The target is a DUF7041 domain-containing protein from Entelegynae.

Target sequence: MTQSVEDISFVSRVVVKIPPVWKTNIPPWLKQCETAFSLARITNDETKFSHLIANIDSETLEHVSDIILNLPVTDKYLTLKNRLTSEFQDTETQQIKKTTV

Starting minibinder sequence: SPRAVFRFLRRVKRILKAQGDYNAEVAAKTLKKAIDYFDKNKDKLSEKSKRILRFLMRQIQQLAGLPESAYQEFVRLLNN

This is the structural model for those sequences.
């Protein structure tokens, strides 16, 4: 048996493996982020926020720059998560046909 | 000056590469974003752009465990 994830977490605090943002599929991307945070025992709001910032692209960063420049006192992660969801969530089932004829 | 800012950012890049852990890799993603953003805006750094750049450097500093003085030096260089 290979080493468990807990062993990796103990040896290295960097078991947070988050892919770059999935702009057309934000909810499952966020679930993957949250799983990674849980595995790495990351519960701090500001830490989670920093990981999201690192993994969104420059275009997305511009779109949420108002949040970055006026950060709430609390719930920075939740605020960004909700903005990403609303900003890039459209009626995806109704909007898919826009990418093809 | 833009030259001084780029030199500083490249120094941070070398530090993160030498650390080599996952937090340093995450910080390096944010650093690339900061370098690209600064390069795009260096000829006309608005107060908004400076605030975004300070935000990104704070993220890098916290992720990689860099000293507060590294953040303060970056801020000083942005203000010329």
């Amino acid at each position: 048996m290979t080493q468990s994830v807990e062993d990796i977490s103990f040896v290295s605090r960097v078991v947070v493996k988050i892919p770059p943002v999935w702009k057309t599929n934000i909810p499952p991307w966020l679930k993957q982020c949250e799983t990674a945070f849980s595995l790495a025992r990351i519960t701090n709001d500001e830490t989670k926020f920093s990981h999201l910032i690192a993994n969104i692209d420059s275009e997305t960063l511009e779109h949420v720059s108002d949040i970055i420049l006026n950060l709430p006192v609390t719930d920075k992660y939740l605020t960004l998560k909700n903005r990403l969801t609303s900003e890039f969530q459209d009626t995806e089932t109704q909007q898919i046909k826009k990418t093809t004829v | 000056s833009p030259r001084a800012v780029f030199r500083f950012l490249r120094r941070v890049k070398r530090i993160l590469k030498a650390q080599g852990d996952y937090n340093a890799e995450v910080a390096a993603k944010t650093l690339k974003k900061a370098i690209d953003y600064f390069d795009k805006n260096k000829d006309k750094l608005s107060e908004k752009s400076k605030r975004i750049l300070r935000f990104l450097m704070r993220q890098i500093q916290q992720l990689a465990g860099l000293p507060e003085s590294a953040y303060q030096e970056f801020v000083r260089l942005l203000n010329n």

All structures here are predicted, and all changes in binding are a computational model's assessment of those structures, not measurements.

The first design makes the replacement F55M in helix 3 of the binder, and computed binding falls sharply from that of the starting sequence, which remains the incumbent. F55 lies against a hydrophobic cluster formed by target F49, I53, I68 and L71. Methionine keeps I53 and I68 but loses F49 and L71, suggesting that a slender, flexible chain cannot cover this patch as a broad ring does.

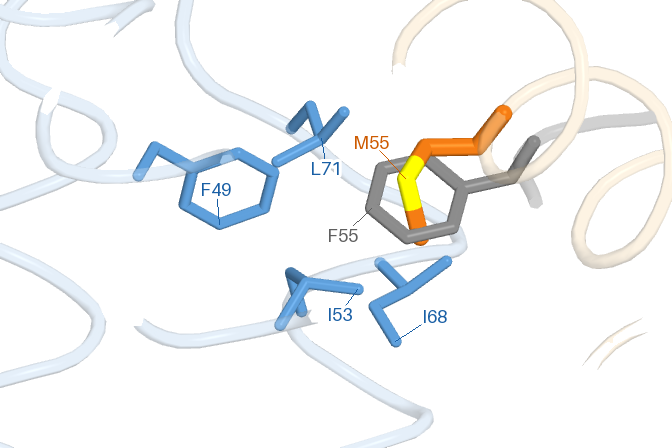
Binder F55M with target F49, I53, I68 and L71; close-ups show the old side chain in gray, the new one in orange and target residues in blue. Each close-up shows one of several predicted models, with close polar atoms joined by dashes; the text follows the consensus of the predictions, so the two can differ.

Placing glutamate at the same position, F55E, is predicted to be strongly deleterious. The model finds no reliable arrangement for the complex, so no new contacts can be assigned. A likely cause is the cost of removing a carboxylate from water and burying it among the nonpolar target side chains that surround the phenyl ring.

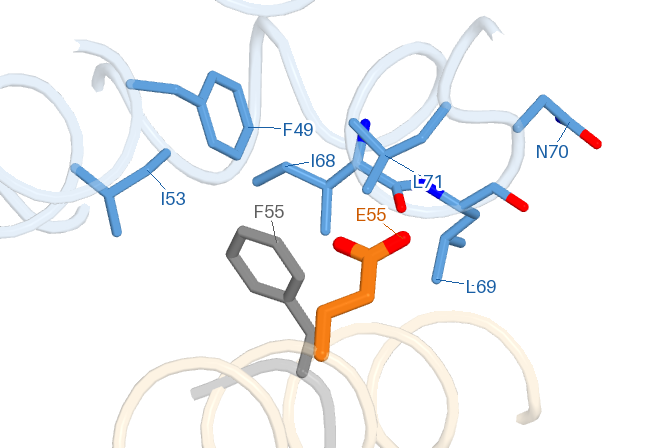
F55E laid onto the incumbent's pose, near target F49, I53, I68 and L71.

T30W, in binder helix 2, scores far below the incumbent. Threonine only grazes target A54, whereas tryptophan presses against S50, I53 and A54. Elsewhere, binder K48 and I52 gain contacts with target S65, but binder F55 loses target I53 and L71, and binder L63 loses target S50. The bulky indole appears to make its own contacts at the expense of more valuable packing by helix 3.

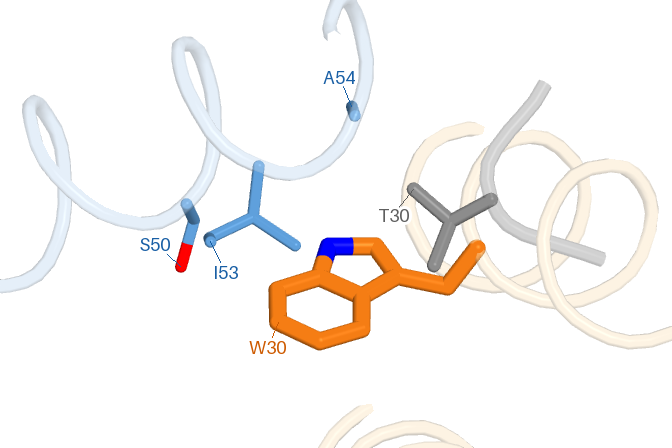
T30W with target S50, I53 and A54.

With I52D in binder helix 3, computed binding goes down steeply. The original isoleucine makes only marginal contact with target S65 and L69, yet the aspartate design cannot be placed with confidence. Aspartate probably brings a charge too close to the target's hydrophobic surface, and its low helix propensity may add to the cost.

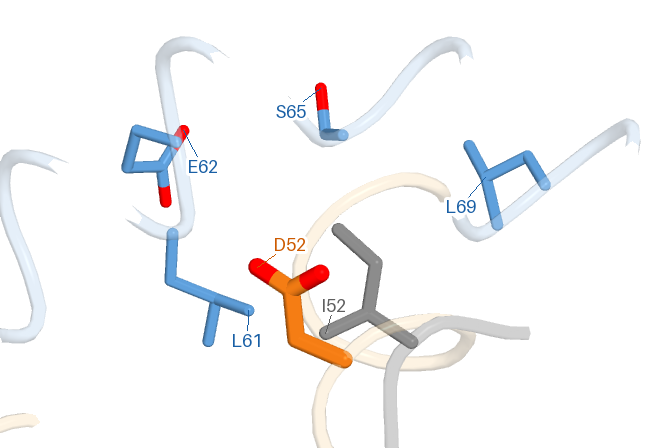
I52D superimposed on the incumbent's pose, with target L61, E62, S65 and L69.

The design carrying Y22G in binder helix 2 is much less likely to bind, by the model. Tyrosine rests against target V16 and hydrogen-bonds to its backbone, while the glycine design has no dependable binding geometry. Removing the side chain may release this target loop, and the flexibility of glycine may also loosen the binder's helix.

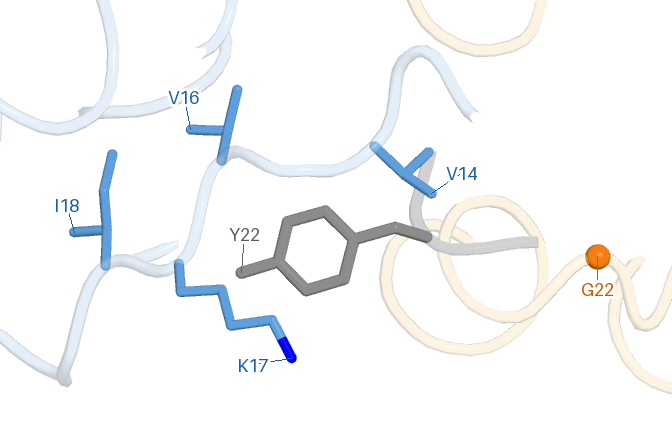
Y22G laid onto the incumbent's pose, beside target V14, V16, K17 and I18.

T30E, again in binder helix 2, is expected to hurt binding severely. In place of the light contact between threonine and target A54, there is no trustworthy predicted interface to inspect. The longer, charged side chain plausibly fits poorly opposite alanine, whose methyl group offers nothing to compensate a carboxylate.

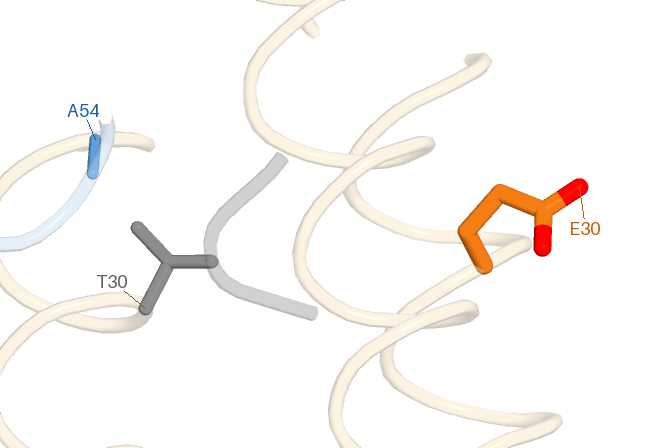
T30E overlaid on the incumbent's pose, opposite target A54.

Lysine at binder position 55, F55K, scores far below the incumbent. The phenylalanine's packing against target F49, I53, I68 and L71 gives way to an uncertain placement of the binder. Since both lysine and glutamate fare badly here, the patch seems to reject charge of either sign.

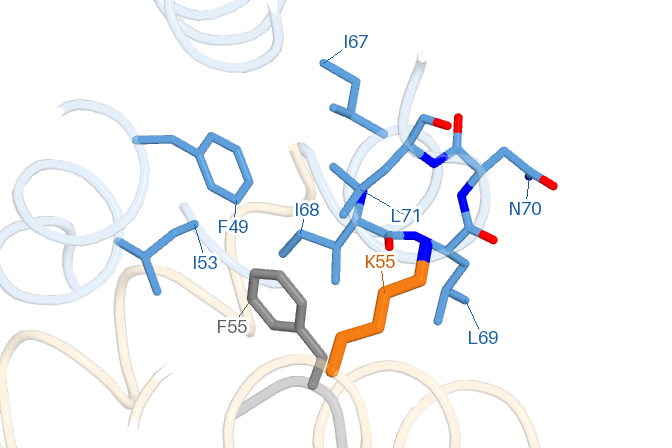
F55K laid onto the incumbent's pose, with target residues including F49, I53, I68 and L71.

F55H puts a different aromatic ring at this binder position and is predicted to be highly deleterious. Again the model does not settle on a bound arrangement. Histidine is smaller than phenylalanine and carries polar nitrogens, so aromaticity alone appears insufficient. Together with the methionine result, this suggests that the target cluster needs both hydrophobicity and breadth.

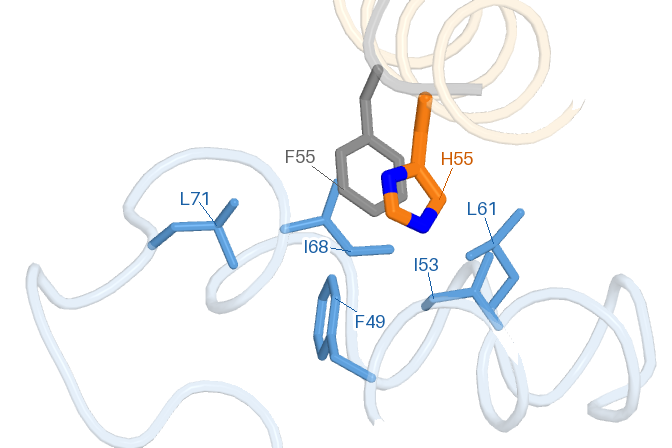
F55H superimposed on the incumbent's pose, among target F49, I53, L61, I68 and L71.

The replacement T30V in binder helix 2 lowers computed binding. Valine packs against target A54 more fully than threonine does, and binder K29 also gains contact with A54, so the contacts do not explain the decline. Valine is close to threonine in size and costs less than tryptophan or glutamate. The position may prefer a small, uncharged side chain, with some benefit from the hydroxyl.

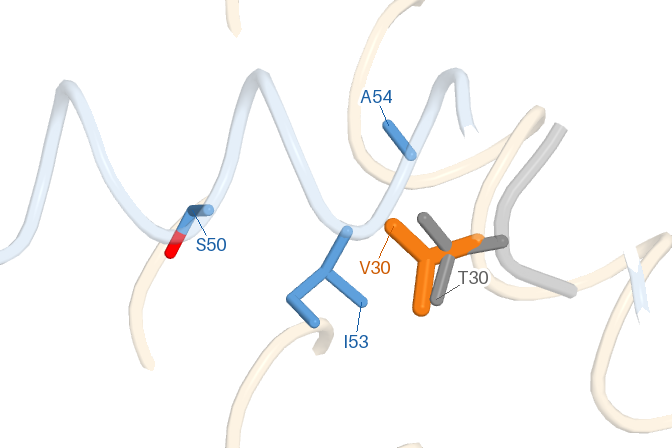
T30V with target S50, I53 and A54.

K29Q, in binder helix 2, is predicted to be roughly neutral, and the starting sequence stays the incumbent. Lysine donates a hydrogen bond to target N55, whereas glutamine only brushes A54 and N55. A hydrogen bond appears elsewhere, between binder K48 and target S65. Either the bond to N55 contributes little or the new one offsets its loss.

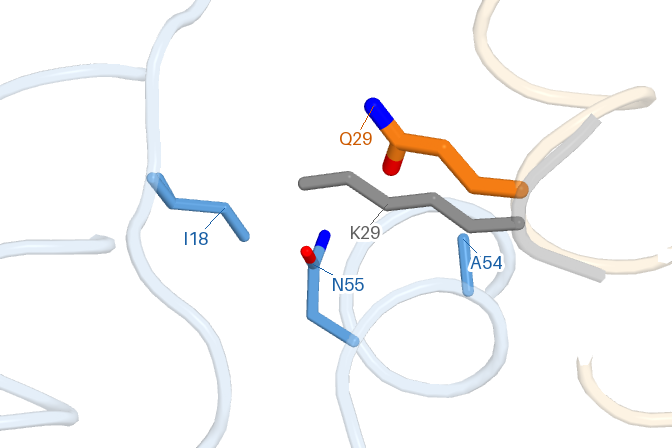
K29Q with target I18, A54 and N55.

With Y37I in binder helix 2, computed binding goes up, and this design becomes the incumbent. Tyrosine makes glancing contact with target E62, and isoleucine makes similarly light contact with S58 and L61. The binder shifts, however, bringing its K29 against target A54 and its K48 into a hydrogen bond with target S65. The gain may come from the smaller aliphatic side chain letting both helices seat better, more than from its own contacts.

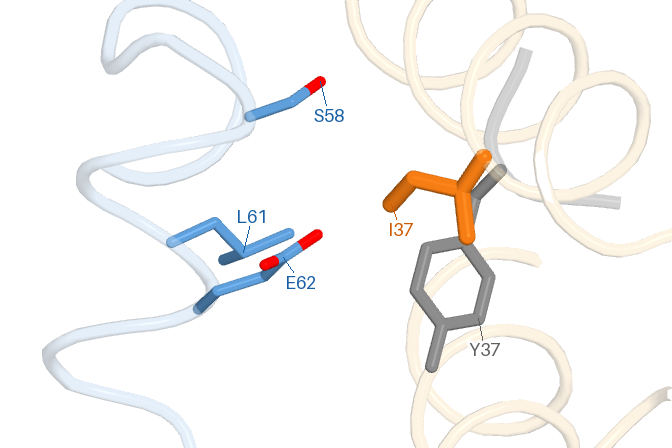
Y37I with target S58, L61 and E62.

Adding Y22E in binder helix 2 gives a design that scores above the incumbent, so it is carried forward with Y37I. In the shifted pose, tyrosine lies against target V15 and H51 and hydrogen-bonds to the backbone of V16. Glutamate retains only the V15 contact, which leaves the gain unexplained by contacts. Unlike glycine, it favors a helix and still offers a side chain to the loop. Attraction to nearby target K17 is conceivable, though no salt bridge is seen.

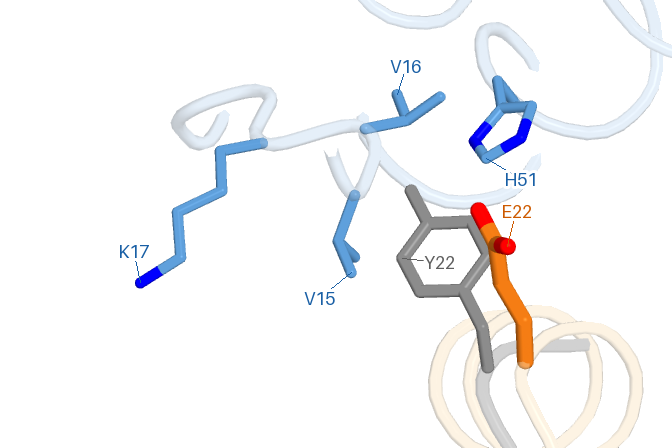
Y22E with target V15, V16, K17 and H51.

R51F, in binder helix 3, makes the design less likely to bind, by the model. Arginine leans on target L69. Phenylalanine reaches both I68 and L69, but the neighboring binder residue I52 loses its own packing against L69. The ring may displace a useful neighbor, and arginine's combination of an aliphatic stem and a water-compatible tip may suit this site better.

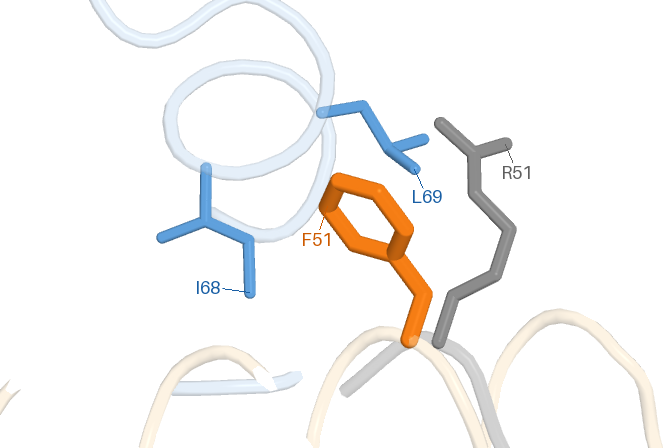
R51F with target I68 and L69.

Shortening an amide side chain in binder helix 3, Q59N, is expected to hurt binding. In the incumbent, glutamine only skims target F49 and S50. Asparagine forms a hydrogen bond to S50, while binder I52 again loses contact with target L69. One reading is that the shorter side chain reaches its partner only through a small adjustment of the helix, which costs more in packing than the bond returns.

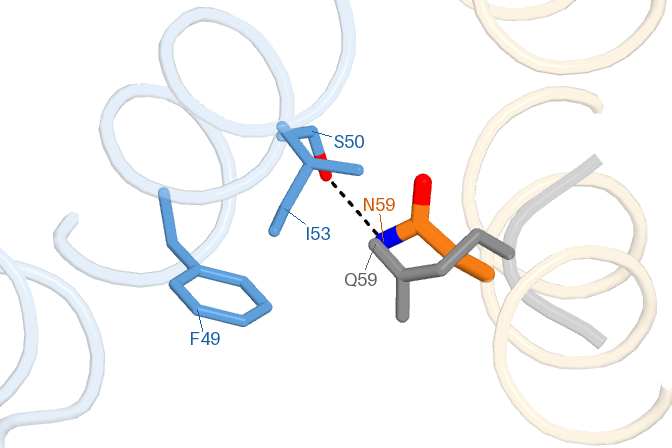
Q59N with target F49, S50 and I53.

I37V trims a methylene group from binder helix 2, and computed binding drops far below the incumbent's. Isoleucine by now sits against target S58, and valine contacts both S58 and L61. The losses lie a helical turn away, where binder K33 gives up its hydrogen bond to the backbone of target I53 and its packing against S58. As isoleucine outscores both tyrosine and valine, side-chain size here seems to tune how the helix sits.

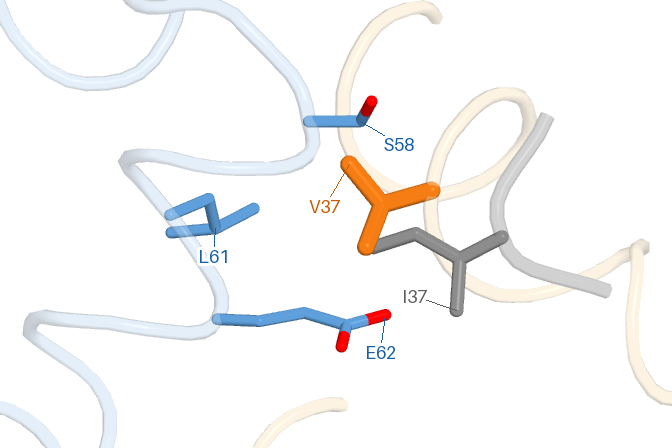
I37V with target S58, L61 and E62.

The replacement K29H in binder helix 2 is predicted to be deleterious. Histidine preserves lysine's contact with target A54 but not its hydrogen bond to N55. Glutamine loses the same bond without a clear penalty in the starting sequence, so that loss may be only part of the cause. The rigid ring may fit less well, or the bond may matter more in the shifted pose.

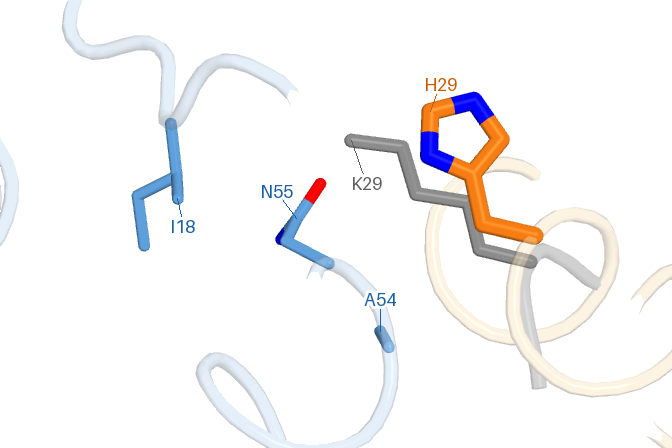
K29H with target I18, A54 and N55.

K33I, in binder helix 2, is predicted to be beneficial and is kept in the new incumbent. Lysine hydrogen-bonds to the backbone of target I53, A54 and I56 and lies against A54 and S58. Isoleucine forfeits those bonds but keeps the packing, while binder V26 gains contact with target H51 and binder D36 with target S58. A compact nonpolar side chain probably covers this surface without the cost of partly burying a charge.

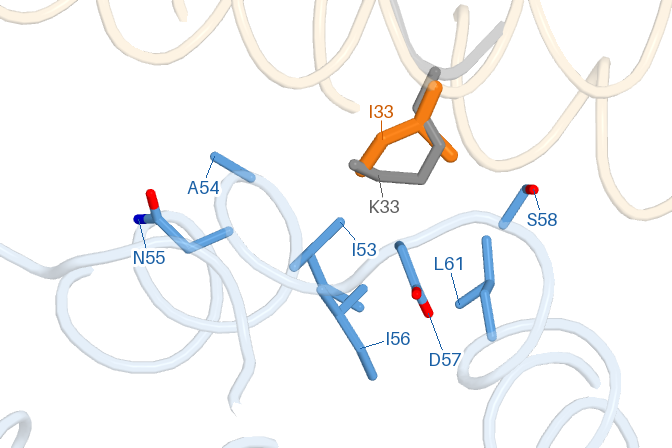
K33I with target residues including I53, A54, I56 and S58.

The best design overall combines Y22E, K33I and Y37I. It scores far above the starting sequence, and its interface is predicted with confidence.

Final sequence: SPRAVFRFLRRVKRILKAQGDENAEVAAKTLKIAIDIFDKNKDKLSEKSKRILRFLMRQIQQLAGLPESAYQEFVRLLNN

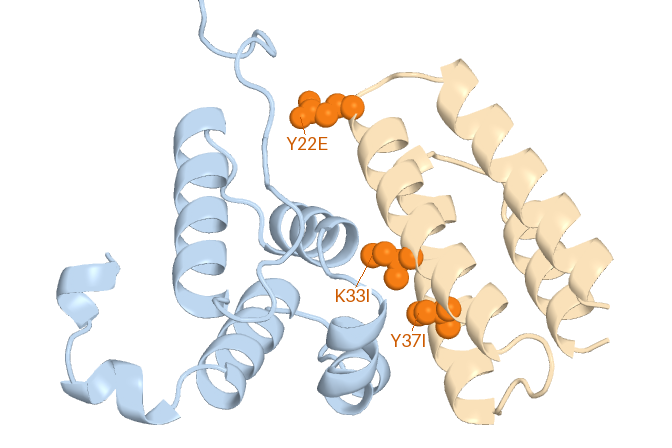
The final complex, with the target in pale blue, the binder in pale orange and the replaced side chains E22, I33 and I37 as orange spheres.

For this target, the predictions favor a binder whose helix 3 sets a phenylalanine, F55, into the cluster of target F49, I53, I68 and L71. Around it, binder I52 meets target S65 and L69, binder R51 also covers L69, and binder L56 and L63 lie against target L61 and S50, respectively. On helix 2, the model prefers isoleucine at binder positions 33 and 37, over target A54 and S58, with a small threonine at 30 and glutamate at 22, although E22 is not among the final interface contacts. Binder V26 adds packing against target S50 and H51. Polar side chains complete the interface through hydrogen bonds: binder K29 with target N55, binder D36 and K40 with target S58, and binder K48 with target S65.

The predictions disfavor charged, polar or narrower side chains at binder position 55, aspartate at 52, bulk or negative charge at 30, glycine at 22, histidine at 29 and valine at 30 or 37. They also argue against adding a local contact when existing packing is lost in exchange, as with T30W, R51F and Q59N. Computed binding appears to depend more on how well the two helices seat together than on how many contacts any one side chain makes.